Mutating the loops of an antibody against a DUF393 protein

The starting design was an antibody Fv modelled against a DUF393 domain-containing protein from Actinomycetes, with loops from both chains resting largely on the target's loops and strands. Every structure and outcome here was computed, and none comes from an assay.

Target: MRGTLLFDGRCGFCTRSRDLLARVDRHHRVETVPYQHPGTPDRYGLTEQQLARAVWWIDEAGTPRASAAEAANYALSAALGTTLPLRFYRLPGIRWLQEALYRWVSNNRQRLPGTTPWCEREPGTCG

Starting design: VH: QVQLVQSGGEVKKPGASVKVSCKASGYTFFDDYSSWVRQAPGQGLEWMGWINTNLGYKNYEQKFQGRVTMTTDTSTGTAYMELRSLTSDDTAVYYCARLSYEVDSDDDEEEKEVWGQGTTVTVSS VL: DIQLTQSPDSLAVSLGERATINCKSSQSLQYGRFNTALIAWYQQKPGQPPKLLIYWTYTRQSGVPDRFSGSGSGTDFTLTISSLQAEDVAVYYCQQENGAPRTFGGGTKVDIK

Predicted complex (target, then binder):
């Protein structure tokens, strides 16, 4: 499984999370792209509000497949080369819990420890 | 095993709206994308748009933006396409299609697309 | 907007001979590391809905005979019928599969010569 994870490149916590995912992605199955990359919202038919609210998983065909906690599990499954994280996510109750946690993290990400935002670190990728 | 049954043909006057239904038999239709395609008499295929209700995502072709609404009803396994402000240029056969490209359940022998039989919409004064 | 141009508009081929249908996009469909240029091919007979033959440029749908194959990359894509049969008389459409809009080509009518 391979694909693209769209993330907020102006968020320090989001960039740190992206960096951690990249470390476990030993076989380079996940491309991480800041949604601020020129043309990205129009390319996928997504609004900046949708992209600012949650991460999005884009499959190999360029089709939006998941958002929020589900997208994170797609990305982790791809990075690890197994669908176990995604199958675990889909268990009753687990999905609700992970999505609830994701919403809390997303609403409080400015208070969470982060790193230099991607768009400051790689300004050419964010337009 | 999945079959799509569309609503019957309709004759409409210019300015009216039409709502075409597409019901999946046997399974929940809304695990993935459903798309709508139309074909005017003697013409080629024209993609209208698609929707994934689980994802909260839809995308309409620019030509139809503002005139089309695609929805799904998960309790009945039915997809709907409503086209408003009809003109004679909207006379066509309207097809629904179910797309099934899920990673976790993918089988080499699984049909990736299932199409409905088509619904003829005629717009005439 | 991405436009797909099919050629030829119609094609007459003797039974058992090779039929080749081309589809050209107005711009490259490839971007990003994993978003490859992807095309689907459909067969449509009169009074019937389209039938998927090839998806993701190369992959034959289950139940589609081996004589159908897809190839291409970038802006140029090809559907090949290696040995035309009587039942292959139809109109063939390409479709862009990279995200949306999922634009169709204009179609190619294939007849027996």
């Amino acid at each position: 499984m391979r694909g693209t994870l769209l993330f907020d490149g102006r968020c320090g916590f989001c960039t740190r999370s992206r960096d951690l995912l990249a470390r476990v992605d030993r076989h380079h199955r996940v491309e991480t792209v800041p949604y601020q990359h020129p043309g990205t919202p129009d390319r996928y038919g997504l609004t900046e509000q949708q992209l600012a609210r949650a991460v999005w998983w884009i499959d190999e065909a360029g089709t939006p497949r998941a958002s929020a906690a589900e997208a994170a599990n797609y990305a982790l499954s791809a990075a690890l080369g197994t669908t176990l994280p995604l199958r675990f996510y889909r268990l009753p109750g687990i999905r609700w819990l992970q999505e609830a946690l994701y919403r809390w993290v997303s609403n409080n990400r400015q208070r969470l420890p982060g790193t230099t935002p991607w768009c400051e670190r790689e300004p050419g990728t964010c337009g | 095993q999945v079959q799509l049954v569309q609503s019957g043909g309709e004759v409409k006057k210019p300015g009216a709206s039409v709502k075409v239904s597409c019901k999946a038999s046997g399974y929940t239709f809304f695990d993935d994308y459903s798309s709508w395609v139309r074909q005017a008499p003697g013409q080629g295929l024209e993609w209208m748009g698609w929707i994934n209700t689980n994802l909260g995502y839809k995308n309409y072709e620019q030509k139809f933006q503002g005139r089309v609404t695609m929805t799904t009803d998960t309790s009945t396994g039915t997809a709907y396409m409503e086209l408003r402000s009809l003109t004679s240029d909207d006379t066509a056969v309207y097809y629904c299609a179910r797309l099934s490209y899920e990673v976790d359940s993918d089988d080499d022998e699984e049909e990736k697309e299932v199409w409905g039989q088509g619904t003829t919409v005629t717009v005439s004064s | 907007d991405i436009q797909l141009t099919q050629s030829p508009d119609s094609l007459a081929v003797s039974l058992g001979e090779r039929a080749t249908i081309n589809c050209k996009s107005s711009q490259s469909l490839q971007y990003g590391r994993f978003n490859t240029a992807l095309i689907a091919w459909y067969q449509q007979k009169p009074g019937q809905p389209p039938k998927l033959l090839i998806y993701w440029t190369y992959t034959r749908q289950s139940g589609v005979p081996d004589r159908f194959s897809g190839s291409g990359s970038g802006t140029d894509f090809t559907l090949t019928i290696s040995s035309l049969q009587a039942e292959d008389v139809a109109v063939y459409y390409c479709q862009q599969e990279n995200g949306a809009p999922r634009t169709f080509g204009g179609g190619t009518k294939v007849d027996i010569k």

Antibody residues carry H: (heavy) or L: (light) and are numbered sequentially along each chain; target residues have no prefix. H:Y33 and H:W50 packed against T63, while H:Y33 and L:G99 hydrogen-bonded to the backbone at P64 and A61. H:L55 and H:Y57 lay around P64, and H:D32 and H:D104 formed salt bridges. Each round was compared with the parent sequence, the best design up to that point.

Round 1 tried H:D32G/H:G56I/L:F34I. H:D32 had paired with R65, H:G56 had grazed Q50, and L:F34 had lain across R2 and H28 through E31. The predicted effect was strongly negative, and no reliable pose emerged. Losing both a charge pair and a broad aromatic surface may have been too costly.

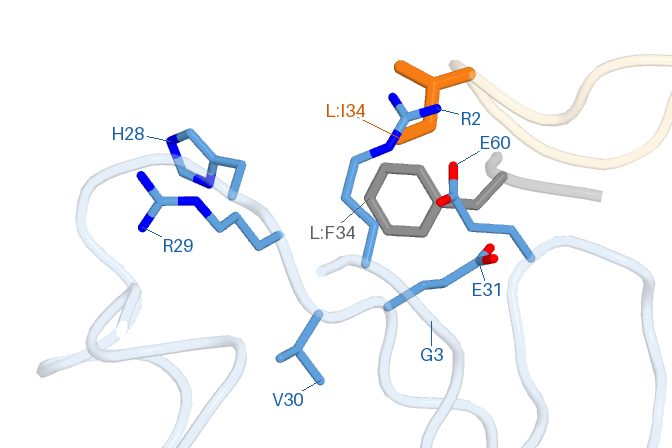
L:F34I laid onto the parent's pose near R2 and H28 through E31, with the old side chain gray, the new one orange and target residues blue. These views use one predicted model apiece and draw its polar contacts as dashes; only those that persist from model to model count as bonds in the text.

Round 2 made H:Y57F/L:Y31S/L:N98L. H:Y57 had hydrogen-bonded to the Y44 backbone and packed against G45, L46 and P64; L:Y31 had rested on R43 and Y44, and L:N98 had brushed R43 and A61. The calculation heavily disfavored the variant. Phenylalanine kept the packing without the hydrogen bond, serine only skimmed E60, and leucine found no stable partner. The pose shifted, and H:E111 replaced H:D32 at R65. Loosening both holds on Y44 together may have let the antibody slide.

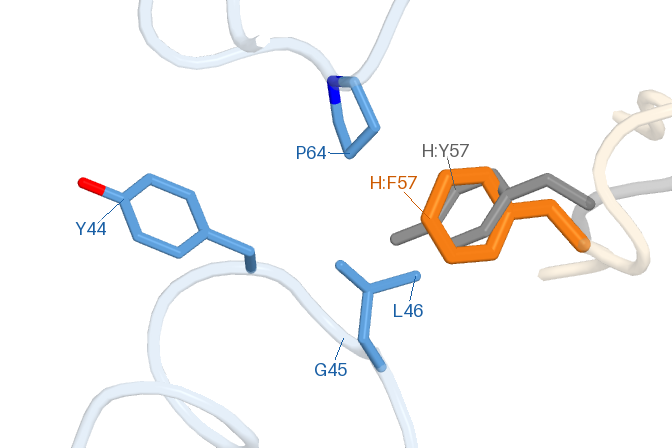
H:Y57F beside Y44, G45, L46 and P64.

Round 3 introduced L:G32I/L:F34W/L:N35R. Flanking L:F34, L:G32 had grazed E31, and L:N35 had lightly touched Y44 and D59 through G62. This was expected to hurt considerably. Tryptophan packed against R2, G3 and E31 but left H28 through V30, the other new side chains added little, and L:R33 lost its backbone hydrogen bond to E31. The loop probably accommodated so much bulk poorly.

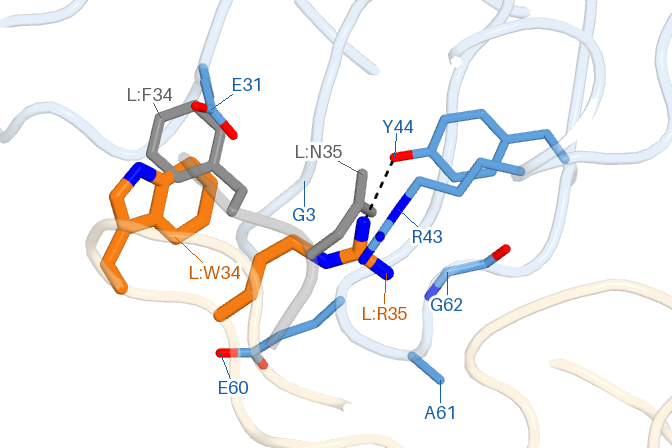
L:F34W/L:N35R near G3, E31, Y44 and E60 through G62, with the old antibody laid onto the new pose.

In round 4, H:D32E/H:L55F/H:Y57R changed the partner of R65, the tyrosine beside Y44, and a leucine nestled against W56 and P64 through A66. The predicted effect was sharply negative, with no dependable placement. Glutamate preserved the charge, but its extra length, a larger ring or a cation on a nonpolar patch could each have spoiled the fit.

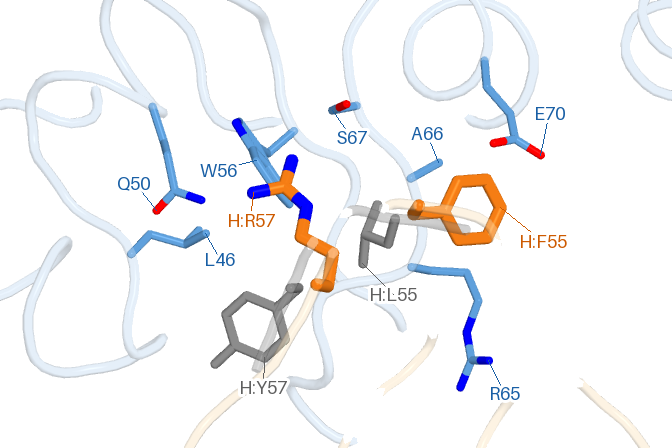
H:L55F/H:Y57R laid onto the parent's pose near L46, W56, R65 and A66.

Round 5 combined H:L55I/L:N35D/L:A100L, altering the leucine on W56, the asparagine near E60 and an alanine that grazed R43. It was strongly disfavored by the calculation. In a shifted pose, isoleucine held only R65, aspartate had no lasting contact, and leucine packed against Y44. Repulsion from D59 and E60, or crowding at Y44, may have displaced the antibody.

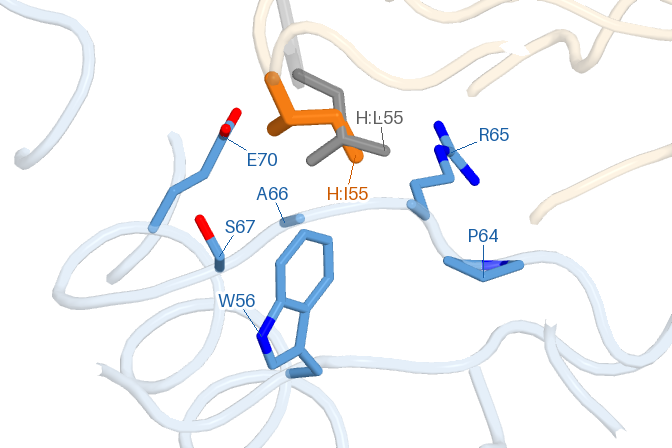
H:L55I near W56 and P64 through S67.

Round 6 tested H:D32L/H:N59L/L:N35L, replacing the R65 salt bridge partner and asparagines that brushed G45 and the D59 to G62 loop. The changes were expected to hurt badly, and the complex could not be modelled with confidence. Leucine cannot pair with a charge or make side-chain hydrogen bonds, so it probably suited these polar surroundings poorly.

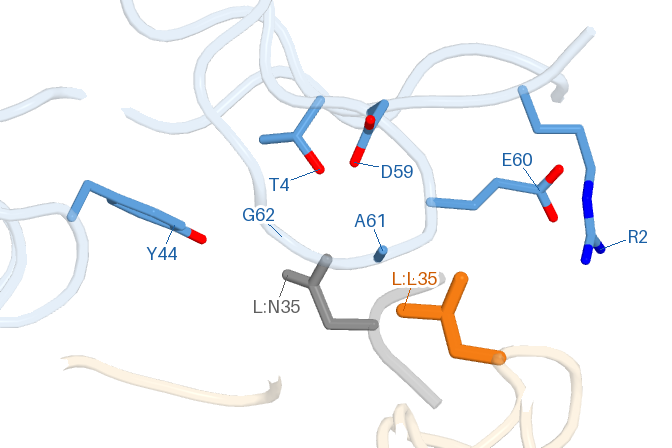
L:N35L laid onto the parent's pose near Y44 and D59 through G62.

Round 7 applied H:L55I/L:Y31D/L:N98L to residues that had touched W56, Y44 and A61, respectively. A large negative effect was predicted, without a trustworthy pose. Aspartate near the acidic E60 was one possible cause, and L:N98L, shared with round 2, was another.

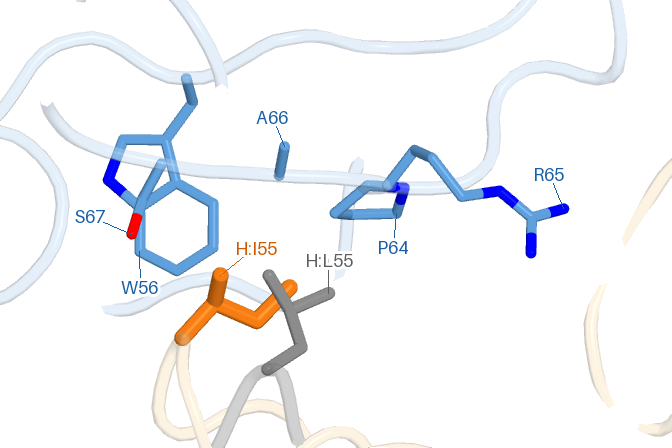
H:L55I beside W56 and P64 through S67.

In round 8, H:Y57K/H:N59S/H:D104L replaced the tyrosine and asparagine next to G45 and the aspartate paired with R90. The calculation disfavored this by a wide margin and settled on no clear pose. As in round 4, a flexible cation may have been a poor substitute for the ring at H:57, though the salt bridge was removed too.

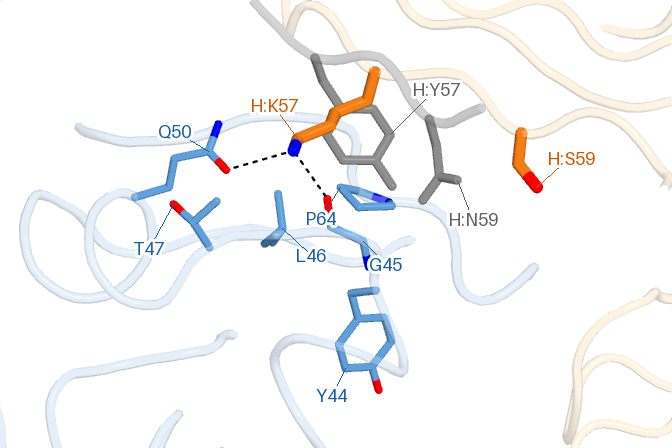
H:Y57K/H:N59S near Y44 through T47, Q50 and P64.

Round 9 brought H:D104H/L:Y31W/L:F34I, changing the partner of R90 and the rings on R43 and R2. The predicted effect was very negative, and the placement was uncertain. Both variants with isoleucine at L:34 had now fared poorly, hinting that a flat ring mattered there.

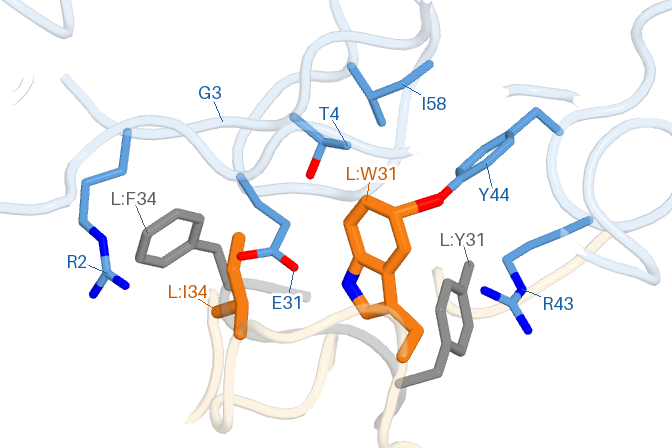
L:F34I/L:Y31W near R2, E31, R43 and Y44.

Round 10 used L:Y31N/L:G32S/L:N98S, exchanging the tyrosine on R43 and Y44 and the light contacts with E31 and A61. This was expected to hurt greatly. Asparagine hydrogen-bonded to the E60 backbone, but neither serine engaged, the pose moved, and the H:D32 salt bridge broke. The new bond apparently could not offset the rearrangement.

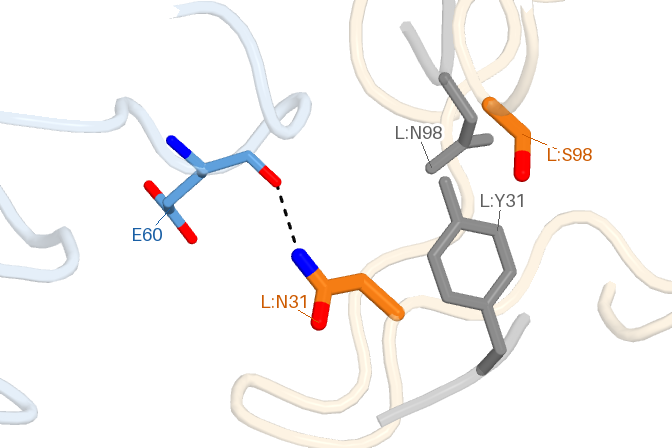
L:Y31N/L:N98S and E60, with the old antibody laid onto the new pose.

Round 11 made H:L55S/H:G56V/L:E97D, at the leucine on W56, the glycine near Q50 and a glutamate that skimmed A61 and T63. The calculation strongly disfavored it and gave no credible pose. Serine likely left the nonpolar patch uncovered, and valine may have strained a turn suited to glycine.

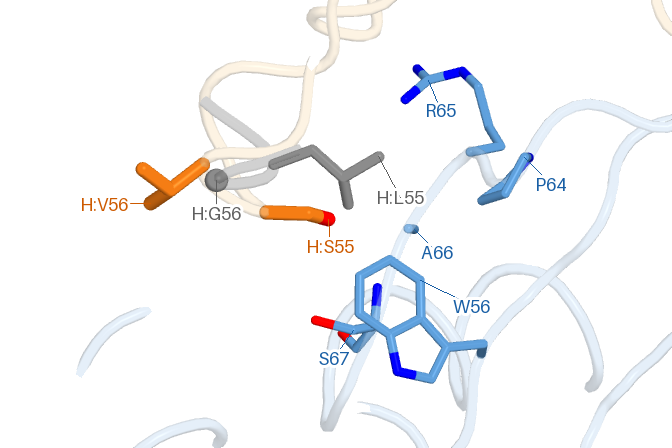
H:L55S/H:G56V near W56 and P64 through S67.

Round 12 tried H:L55I/L:Y31S/L:L38F. H:L55 had covered W56 and P64 through A66, L:Y31 had rested on R43 and Y44, and L:L38 had touched A61. The predicted effect was positive, and this became the parent sequence. Isoleucine retained W56, P64 and R65, serine sat lightly by R43 and E60, and phenylalanine spanned E60 and A61. Elsewhere, H:Y101 gained packing on R65, H:Y57 on Y44, and L:R33 bonded to the H28 backbone. Since the first two mutations had appeared in disfavored variants, the wider ring at L:38 was a plausible contributor, though it was never tested alone.

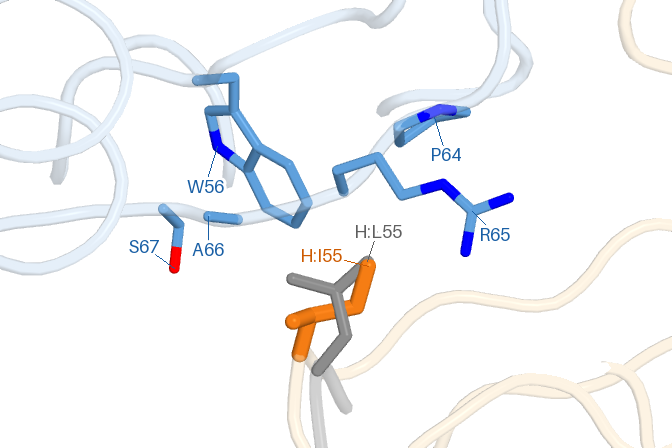
H:L55I against W56 and P64 through S67.

Round 13 applied H:I55L/H:G56R/H:Y101D. H:I55 and H:Y101 had both packed against R65, and the H:G56 backbone had hydrogen-bonded to Q50. The changes were expected to hurt substantially. The Q50 bond survived, but the pose shifted, leucine missed P64, and aspartate only grazed R65 and Y74. Ring packing against the arginine may have been worth more than a nearby opposite charge.

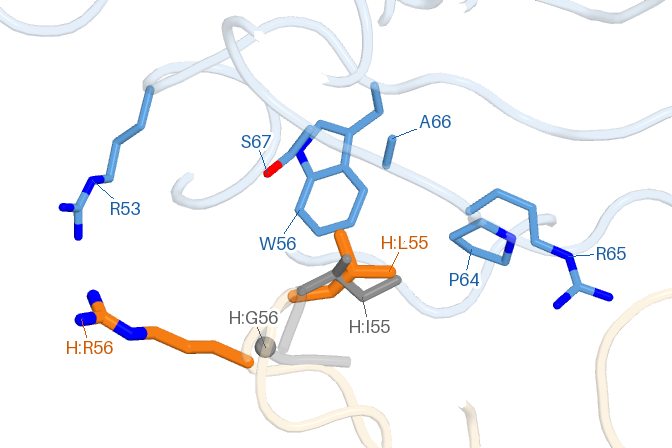
H:I55L/H:G56R near R53, W56 and P64 through S67.

Round 14 introduced H:Y57F/H:S105D/H:E111I. The tyrosine had bonded to and packed against Y44, besides touching G45, L46 and P64; the other two had no stable target contact. The calculation favored this variant, making it the new parent sequence. Phenylalanine gave up Y44 but kept the rest, so the hydroxyl was dispensable here. H:D105 and H:I111 made no lasting contact, yet H:V103 moved from M1 to R87 and H:D107 engaged T82. They may have acted indirectly by reshaping the third heavy-chain loop.

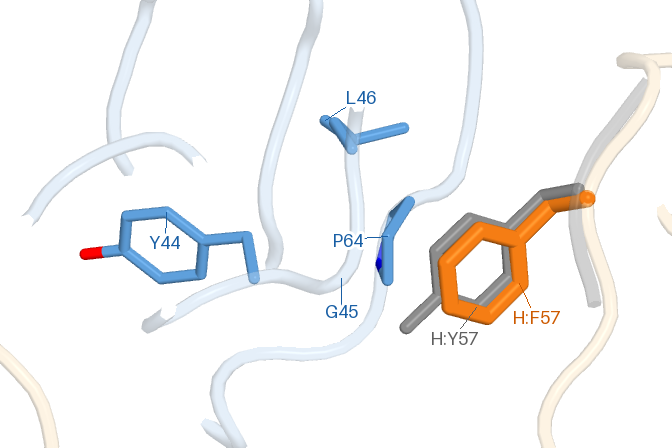
H:Y57F alongside Y44, G45, L46 and P64.

Round 15 tested L:Q30K/L:T36K/L:A100L. Of these positions, only L:T36 had held the target, through hydrogen bonds to R2 and E60. The predicted effect was strongly negative. L:K36 formed a salt bridge with E60 but lost R2, L:K30 stayed unengaged, and L:L100 brushed Y44 and G45. In the heavy chain, H:D107 traded T82 for M1 and H:D105 paired with R87. A small hydroxyl probably served the oppositely charged R2 and E60 better than lysine could.

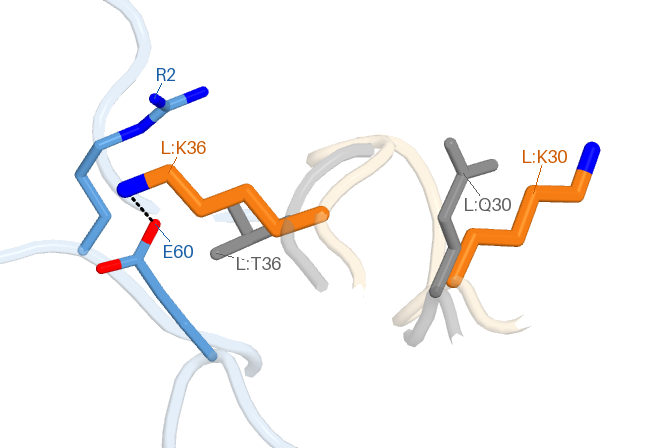
L:T36K/L:Q30K with R2 and E60.

Round 16 made H:N52L/L:R33K/L:A100L. L:R33 had bonded to the H28 backbone and packed against E31, while the others lacked steady partners. This was heavily disfavored by the calculation. Lysine kept only E31, and L:L100 remained unengaged. H:L52 packed against R65 and L:R102 bonded to T63, but H:I55 lost R65 and H:G56 lost Q50. The leucine at H:52 may have displaced its neighbors, and lysine lacked arginine's hydrogen-bonding reach.

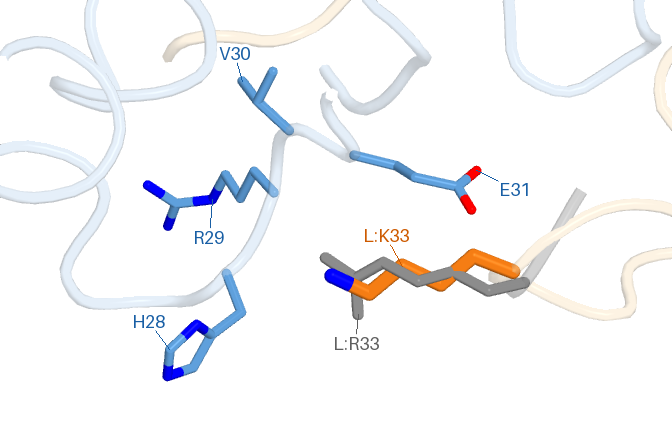
L:R33K near H28 through E31.

The best design overall came from round 14, carried H:L55I/H:Y57F/H:S105D/H:E111I/L:Y31S/L:L38F, and was favored over the start by the calculation.

Final design: VH: QVQLVQSGGEVKKPGASVKVSCKASGYTFFDDYSSWVRQAPGQGLEWMGWINTNIGFKNYEQKFQGRVTMTTDTSTGTAYMELRSLTSDDTAVYYCARLSYEVDDDDDEEIKEVWGQGTTVTVSS VL: DIQLTQSPDSLAVSLGERATINCKSSQSLQSGRFNTAFIAWYQQKPGQPPKLLIYWTYTRQSGVPDRFSGSGSGTDFTLTISSLQAEDVAVYYCQQENGAPRTFGGGTKVDIK

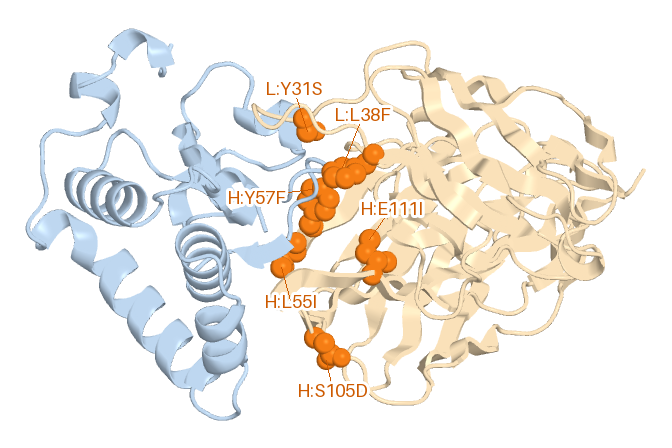
The whole final complex, with the target pale blue, the antibody pale orange and side chains that differ from the start as orange spheres.

In its confidently modelled interface, the salt bridges ran from H:D31 to R90, H:E109 to R65 and H:D107 to R87, although H:D31 also lay near the like-charged E70.

Mutations always came in groups, so lessons about single positions remain inferences. The predictions favor a binder that embraces E60 through A66, with aromatic rings at H:33, H:50, H:57, H:101 and L:38, a branched nonpolar residue at H:55, and backbone bonds from H:G56 to Q50 and L:G99 to A61. Around R2 and H28 through E31, they favor phenylalanine at L:34, arginine at L:33 and threonine at L:36, with room for a small serine at L:31 beside A61. Acidic partners suit the target's arginines, and every variant replacing H:D32 or H:D104 was disfavored. The predictions also argue against cations at H:57, side chains at H:56 or L:32, replacing L:N35 or L:N98, leucine at L:100, and trading established packing or hydrogen bonds for a new charge.